Engineer: A loop cysteine, with a second cysteine nearby, marks the site on our target, a NIF system FeS cluster assembly NifU N-terminal domain-containing protein from Gemmatimonadota.

The target sequence is: MSGKASAASMAAMYQDALLAHHRAPHNRREMGDATASAVHKNPVCGDEIRVMVRVDGDELVDVSFTGRGCSIATASASMMTDATVGQSVGDAVALAEQVERMLTGADGALPDGLAPLRGVAPFAGRHGCARMPWQALREALST

The starting minibinder, 63 residues long, is: NPLLDFDFDRASPAEREEYRREFYRELGIDPEDREQRQTDAALKADYQFLREIVEHRRAAAAQ

Folding the sequences together gives this model.
């Protein structure tokens, strides 16, 4: 009983969508048939995210991640996989650039599935966690 | 709220483990799930984030 009441209190502190992605991340799995992957680490806070992609032609036909990071890094990675699967490589890179611009204060639209990341913008110390999965994605796609 | 009143700097490893387990329970994460287990640094980062949210809201309410 106490856990349910406290979970509601945690939801009131987080945006619900961020909490949902942290609690049950999408596409957090190994990818045995990946065409590329990259790891991004933050040794200061201990975050580590590996992004794996399968590219067919110019399309990201599968996107997944693994790793042990803070709640924001995990939620950002989860949302990133949802937003980029089915996209072209160029569109996925452009989306990563949109997220970075939003975090650094630029006014601009994000797809609805990424709107919860705006909740991180006031917390400058947390921007690195939010961008890390996107940095790993760009690294994987540049190979 | 005990999740917001924890002294990571003075805590023993056992106290950090108890905090981690309670934190996961509060979020609906199975504390026995080894694949979701954060490092101590990542857990501390989450604690700090919760504290930042609370302070941000207090500052807004005081205006």
């Amino acid at each position: 009983m106490s856990g349910k009441a406290s979970a509601a209190s945690m939801a009131a502190m987080y945006q619900d969508a961020l909490l949902a992605h942290h609690r049950a991340p999408h596409n957090r799995r190994e990818m045995g048939d990946a065409t590329a992957s990259a790891v991004h680490k933050n040794p200061v806070c201990g975050d580590e995210i590996r992004v794996m992609v399968r590219v067919d032609g110019d399309e990201l036909v599968d996107v997944s991640f693994t790793g042990r990071g803070c709640s924001i890094a995990t939620a950002s990675a989860s949302m990133m996989t949802d937003a980029t699967v089915g996209q072209s490589v160029g569109d996925a890179v452009a989306l990563a650039e949109q997220v970075e611009r939003m975090l650094t204060g630029a006014d601009g639209a994000l797809p609805d599935g990424l709107a919860p990341l705006r909740g991180v913008a006031p917390f400058a110390g947390r921007h690195g966690c939010a961008r890390m999965p996107w940095q790993a994605l760009r690294e994987a796609l540049s190979t | 709220n005990p999740l917001l009143d924890f002294d990571f700097d003075r805590a023993s490893p056992a106290e950090r483990e108890e905090y981690r387990r309670e934190f996961y329970r509060e979020l609906g994460i199975d504390p026995e799930d080894r694949e979701q287990r954060q490092t101590d640094a990542a857990l501390k980062a989450d604690y700090q984030f919760l504290r930042e949210i609370v302070e941000h809201r207090r500052a807004a309410a005081a205006q």

Analyst: Every structure and outcome here is predicted, and none is measured. Each step mutates the baseline, meaning the best design so far.

Engineer: Glu26, in the binder's first helix, rests against target Met10. By your best estimate, does Glu26Leu strengthen, weaken or preserve binding?

Analyst: Preserves it, by this estimate. Leucine touches target Ala7 instead, apparently an even trade. The baseline keeps Glu26.

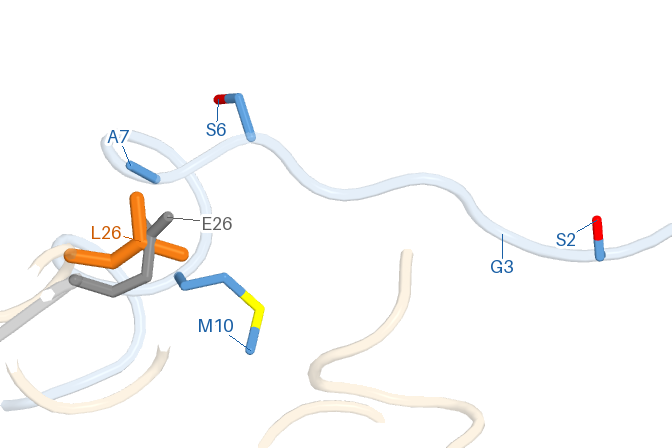
Glu26Leu, with the old side chain gray, the new one orange, and target residues including Ala7 and Met10 blue. The close-ups each come from a single predicted structure, whose polar contacts are dashed; the discussion ignores those that don't recur across predictions.

Engineer: Its neighbor Leu27 lies against target Leu19. How does the Leu27Glu variant bind compared with the baseline?

Analyst: It is predicted to bind more weakly, so Leu27 stays. The variant has no reliable pose, but a carboxylate is probably a poor partner for the target's nonpolar leucine.

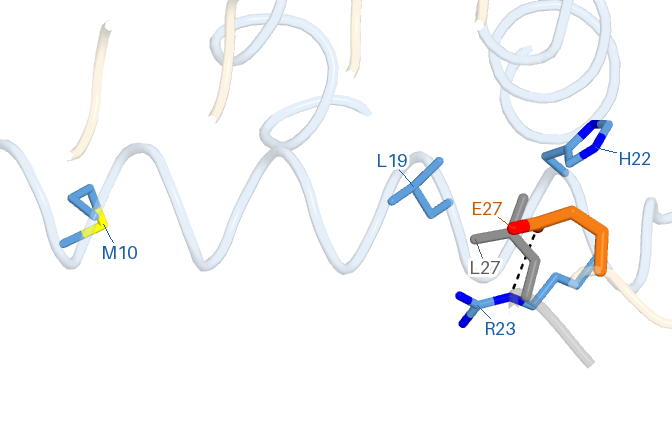
Leu27Glu with target Met10, Leu19, His22 and Arg23.

Engineer: In the binder's second helix, Glu52 touches target Phe123 and forms a salt bridge with Arg126. Is binding preserved, improved or reduced following Glu52Tyr?

Analyst: Reduced, in the prediction, and Glu52 remains. Tyrosine's placement is uncertain. Its neutral ring cannot supply the salt bridge, which may be the cost.

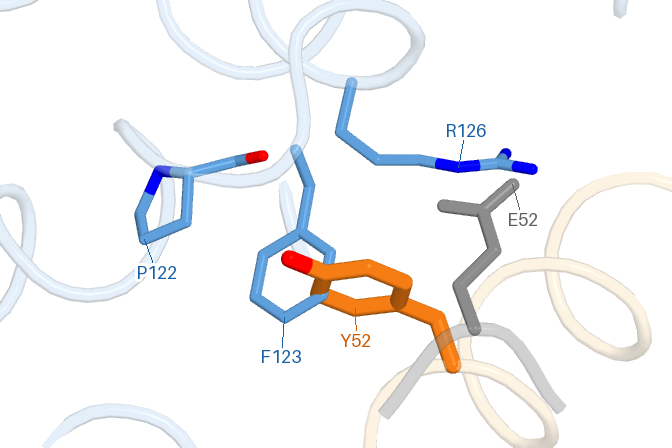
Glu52Tyr laid onto the earlier design's pose, with target Pro122, Phe123 and Arg126.

Engineer: Binder Phe49, on the same helix, nestles among target Tyr14, Ile72, Phe123 and Arg126. What is the expected outcome of Phe49Asp?

Analyst: Binding is expected to be impaired, so Phe49 stays. No dependable pose emerges. Aspartate is short and charged, and would presumably leave this largely hydrophobic pocket unfilled.

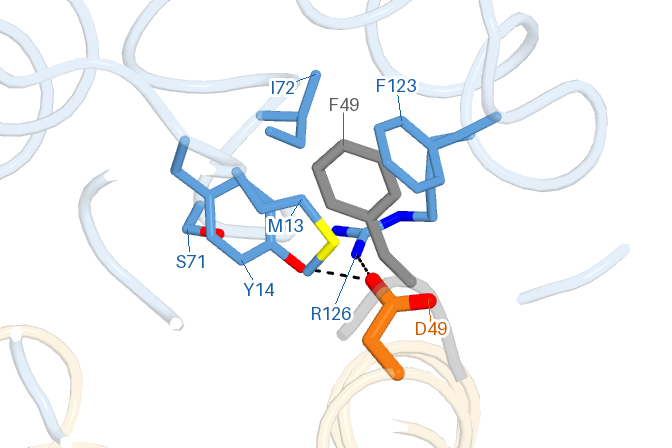
Phe49Asp with target Tyr14, Ile72, Phe123 and Arg126.

Engineer: Thr39, in the loop between the binder's helices, only grazes target Cys45 and Gly46. Any binding benefit from Thr39Ser?

Analyst: Yes, a predicted benefit. Serine hydrogen-bonds to target Asp47, and binder Ala42 gains packing against target Cys45. Shedding threonine's methyl group may let the hydroxyl turn toward the carboxylate. Thr39Ser joins the baseline.

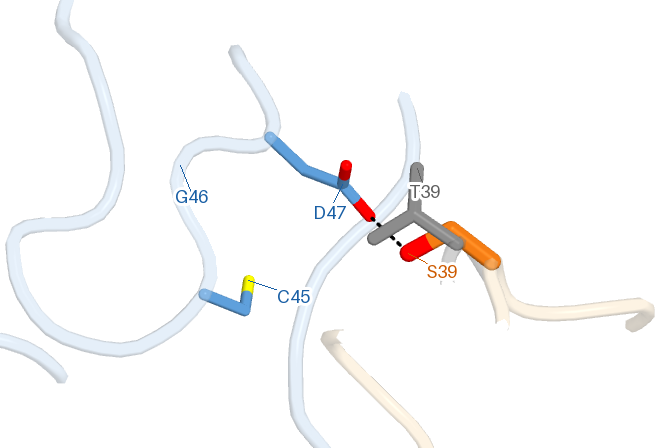
Thr39Ser with target Cys45, Gly46 and Asp47.

Engineer: Binder Ala45, in the second helix, hydrogen-bonds through its backbone to target Arg126. Would you estimate that Ala45Ile strengthens, weakens or preserves binding?

Analyst: Weakens, by this estimate. Isoleucine reaches target Val44, Cys45 and Cys70, but the backbone bond disappears. Its branched bulk may hold the helix off the arginine, costing more than the added packing returns. Ala45 stays.

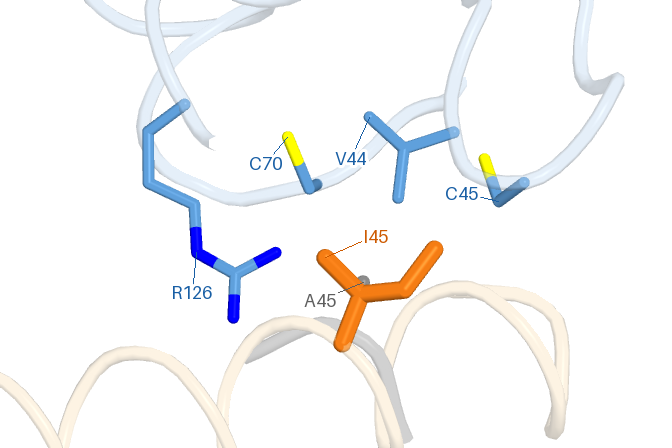
Ala45Ile with target Val44, Cys45, Cys70 and Arg126.

Engineer: Ile29, in the binder's connecting loop, leans on target His22 and Arg23. Describe how Ile29Asn binds compared with the baseline.

Analyst: Far more weakly, as modelled, so Ile29 remains. Asparagine hydrogen-bonds to His22, but binder Glu26 loses its packing with target Met10, as does binder Ala42 with target Gly69. A polar bond seems a poor substitute for nonpolar contact with the histidine and arginine.

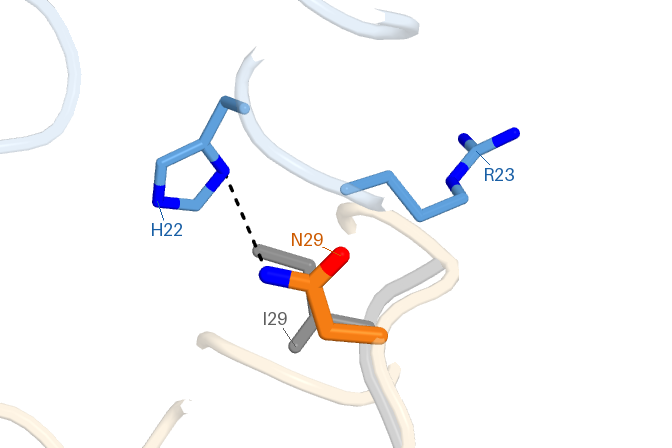
Ile29Asn with target His22 and Arg23.

Engineer: Further along that loop, the backbone of Arg37 hydrogen-bonds to target Arg68. Is binding preserved, improved or reduced following Arg37Pro?

Analyst: Greatly reduced, in the prediction, with no trustworthy pose. Proline restricts backbone angles and lacks an amide hydrogen, so it may disrupt the shape in which this loop meets the target. Arg37 is kept.

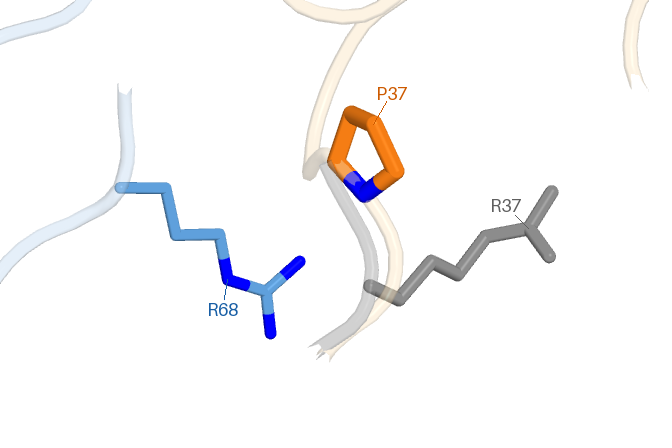
Arg37Pro laid onto the earlier design's pose, with target Arg68.

Engineer: Next door, binder Gln38 hydrogen-bonds to the backbone of target Gly69. Give me the expected outcome of Gln38Asn.

Analyst: Likely impaired relative to the baseline, which keeps Gln38. Asparagine only brushes target Arg68, Gly69 and Cys70. Binder Arg37 and Ser39 lose their bonds to target Arg68 and Asp47, and binder Ala42 loses its packing with target Cys45. One methylene shorter, the amide probably cannot reach its partner, loosening the surrounding loop.

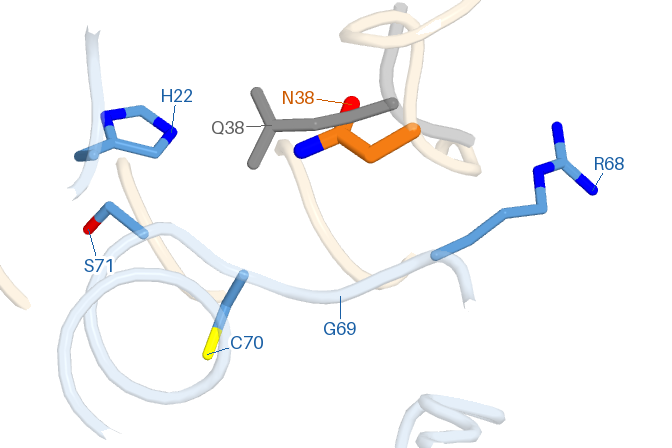
Gln38Asn with target Arg68, Gly69 and Cys70.

Engineer: Tyr47, in the binder's second helix, has no consistent contact with the target. Any binding benefit from Tyr47Leu?

Analyst: Yes, a predicted benefit, and Tyr47Leu enters the baseline. Leucine makes no consistent contact either, and binder Arg57 stops packing against target Met13, so the contacts don't explain the gain. Leucine's preference for helices could contribute, but that is conjecture.

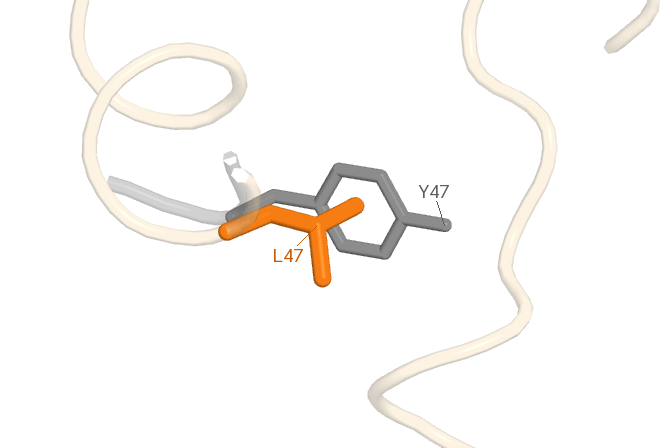
Tyr47Leu, with no target residue near enough to be drawn.

Engineer: On that helix, Leu50 sits against target Met10, Met13 and Tyr14. What's your estimate for Leu50Lys: does it strengthen, weaken or preserve binding?

Analyst: Weakens it sharply, by this estimate. Lysine finds no lasting contact. Binder Leu3 and Phe23 lose target Met10, and binder Leu4 loses target Met13, although binder Ile53 picks up target Gln15. A charge here seems to break up a whole hydrophobic cluster. Leu50 stays.

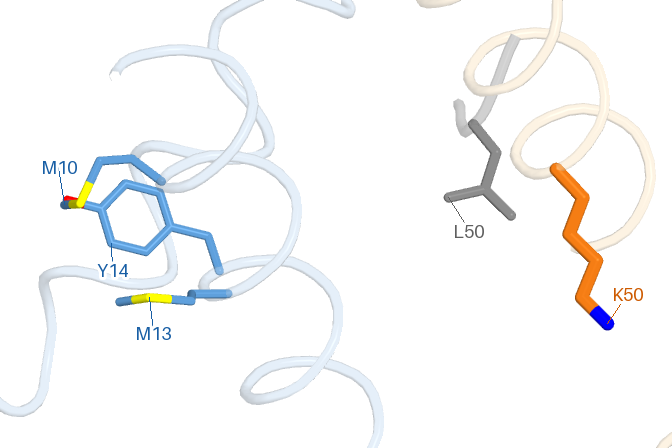
Leu50Lys with target Met10, Met13 and Tyr14.

Engineer: Phe23, in the binder's first helix, touches target Met10. How does Phe23Tyr bind compared with the baseline?

Analyst: More tightly, as modelled, so it is carried forward. The ring keeps Met10 while the new hydroxyl hydrogen-bonds to target Tyr14 and His22. Binder Glu26 trades packing against Met10 for a bond to its backbone, binder Phe49 gains target Leu18, and binder Arg57 regains its packing with target Met13. The likely advantage is adding polar bonds without surrendering the ring's contact.

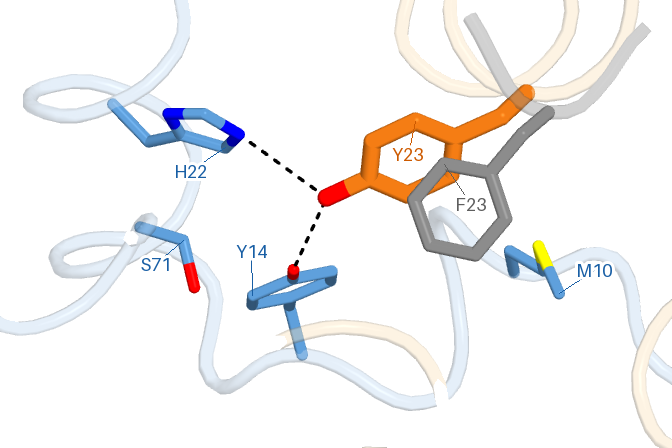
Phe23Tyr with target Met10, Tyr14, His22 and Ser71.

Engineer: Binder Arg34, in the connecting loop, uses its backbone to hydrogen-bond to target Arg68. Is binding preserved, improved or reduced following Arg34Asp?

Analyst: Preserved, in the prediction. Aspartate only skims Arg68, while binder Glu26 gains contact with target Ser9. The original bond may be dispensable, or its loss offset. The baseline retains Arg34.

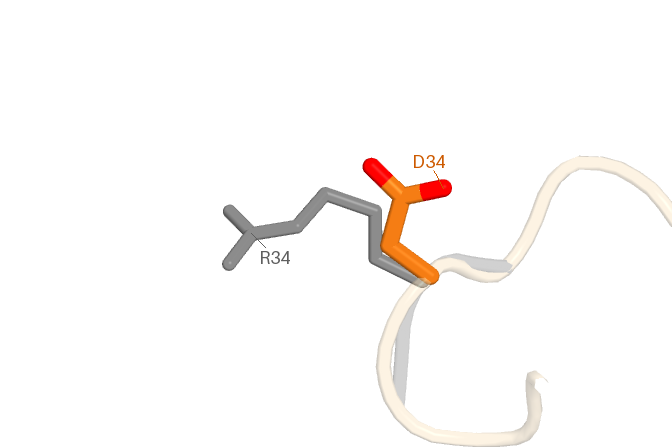
Arg34Asp, with no target residue close enough to appear.

Engineer: Binder Ile29 still rests on target His22 and Arg23. What outcome do you expect from Ile29Glu?

Analyst: Binding is expected to be severely impaired, so Ile29 stays. Glutamate hardly meets either residue, despite arginine's opposite charge. Binder Tyr23 loses its bond to His22, and binder Asn1 and Glu26 lose theirs to the target backbone at Ala8 and Met10. As with asparagine, the loss of nonpolar packing is the probable cause.

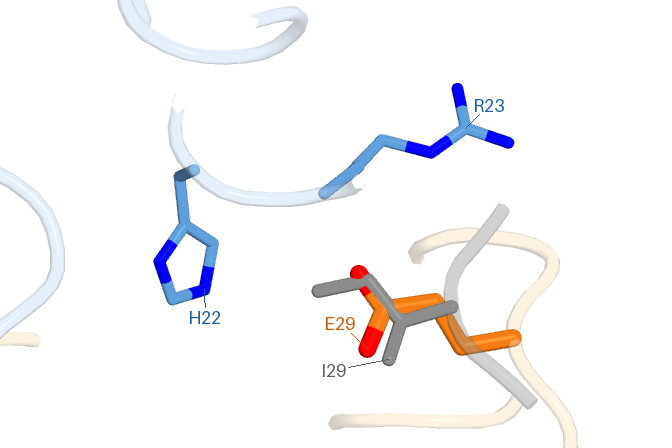
Ile29Glu with target His22 and Arg23.

Engineer: Binder Leu27 now contacts target Met10, Tyr14 and Leu19, and its backbone bonds to target Arg23. Any binding benefit from Leu27Asn?

Analyst: None. It's a large predicted liability, and Leu27 remains. Asparagine touches only Arg23, and the pose shifts. Binder Asn1, Leu3 and Leu4 lose contacts with target Ala8, Met10 and Met13, respectively. Binder Ile53 and Arg57 reach target Gln15, and Arg57 forms a salt bridge with target Asp16, but these apparently cannot replace the hydrophobic anchor.

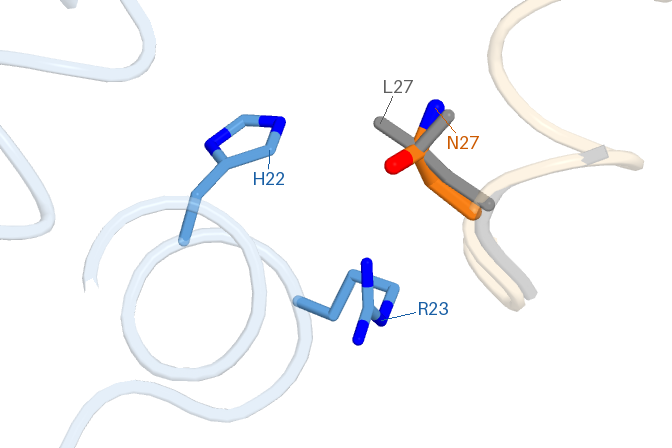
Leu27Asn, the old binder laid onto the new pose, with target His22 and Arg23.

Engineer: Starting from that same leucine and its contacts, do you estimate that Leu27Gln strengthens, weakens or preserves binding?

Analyst: Weakens it greatly, by this estimate. Glutamine just grazes target His22 and Arg23, and the pose again shifts, shedding the same N-terminal contacts. Binder Ile53 gains target Gln15, while binder Arg57 packs against target Ala12 and pairs with Asp16. Glutamate, asparagine and glutamine all fall short here, which suggests polarity is the problem, whatever the length or charge. Leu27 stays.

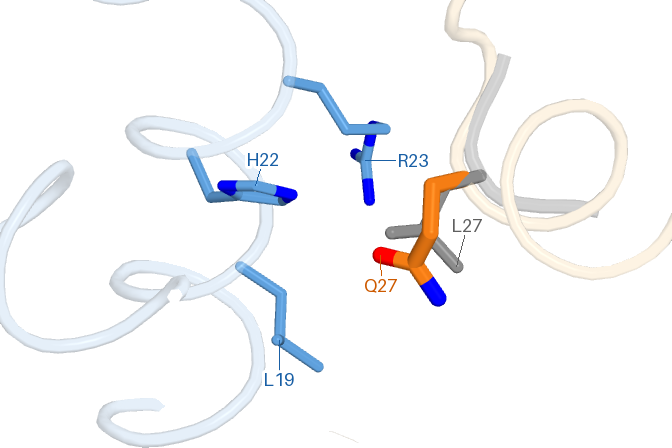
Leu27Gln, the old binder laid onto the new pose, with target Leu19, His22 and Arg23.

Engineer: Binder Leu50 still lies against target Met10, Met13 and Tyr14. Describe how Leu50Pro binds compared with the baseline.

Analyst: It is predicted to bind far more weakly, and is not kept. Its pose is unresolved. Like lysine, proline probably forfeits leucine's packing, and it may also kink the helix.

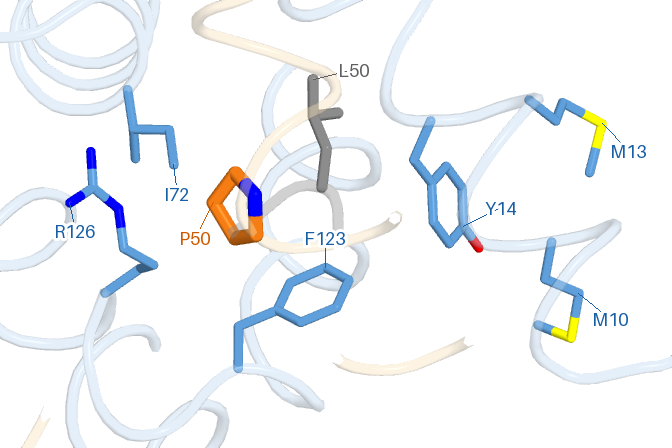
Leu50Pro with target residues including Met10, Met13 and Tyr14.

Engineer: Which design comes out best overall?

Analyst: Phe23Tyr+Thr39Ser+Tyr47Leu, which is predicted to bind far better than the start and has a confidently modelled interface.

Its sequence is: NPLLDFDFDRASPAEREEYRREYYRELGIDPEDREQRQSDAALKADLQFLREIVEHRRAAAAQ

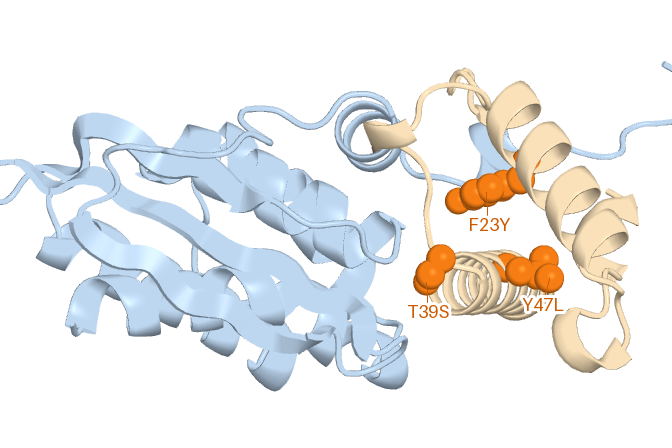
The whole final complex, with the target pale blue, the binder pale orange, and side chains that differ from the start as orange spheres.

Engineer: So what does this target want from a binder?

Analyst: The predictions favor hydrophobic side chains at the heart of the interface. Binder Leu27 and Leu50 together cover target Met10, Met13, Tyr14 and Leu19. Binder Ile29 lies across target His22 and Arg23, and binder Phe49 fills the pocket around target Ile72 and Phe123.

Around these, they favor polar groups with the right reach. On the binder, that means tyrosine at 23 for target Tyr14 and His22, glutamine at 38 for the backbone of target Gly69, serine at 39 for target Asp47, and glutamate at 52 for target Arg126. Small alanine is preferred to isoleucine at binder position 45, and leucine to tyrosine at 47, though that position makes no steady contact. Binder positions 26 and 34 tolerate the mutations tried.

The predictions disfavor polar or charged replacements for the hydrophobic anchors, a shorter side chain at 38, and proline at 37 or 50. A new contact tends to help when the existing anchors survive alongside it.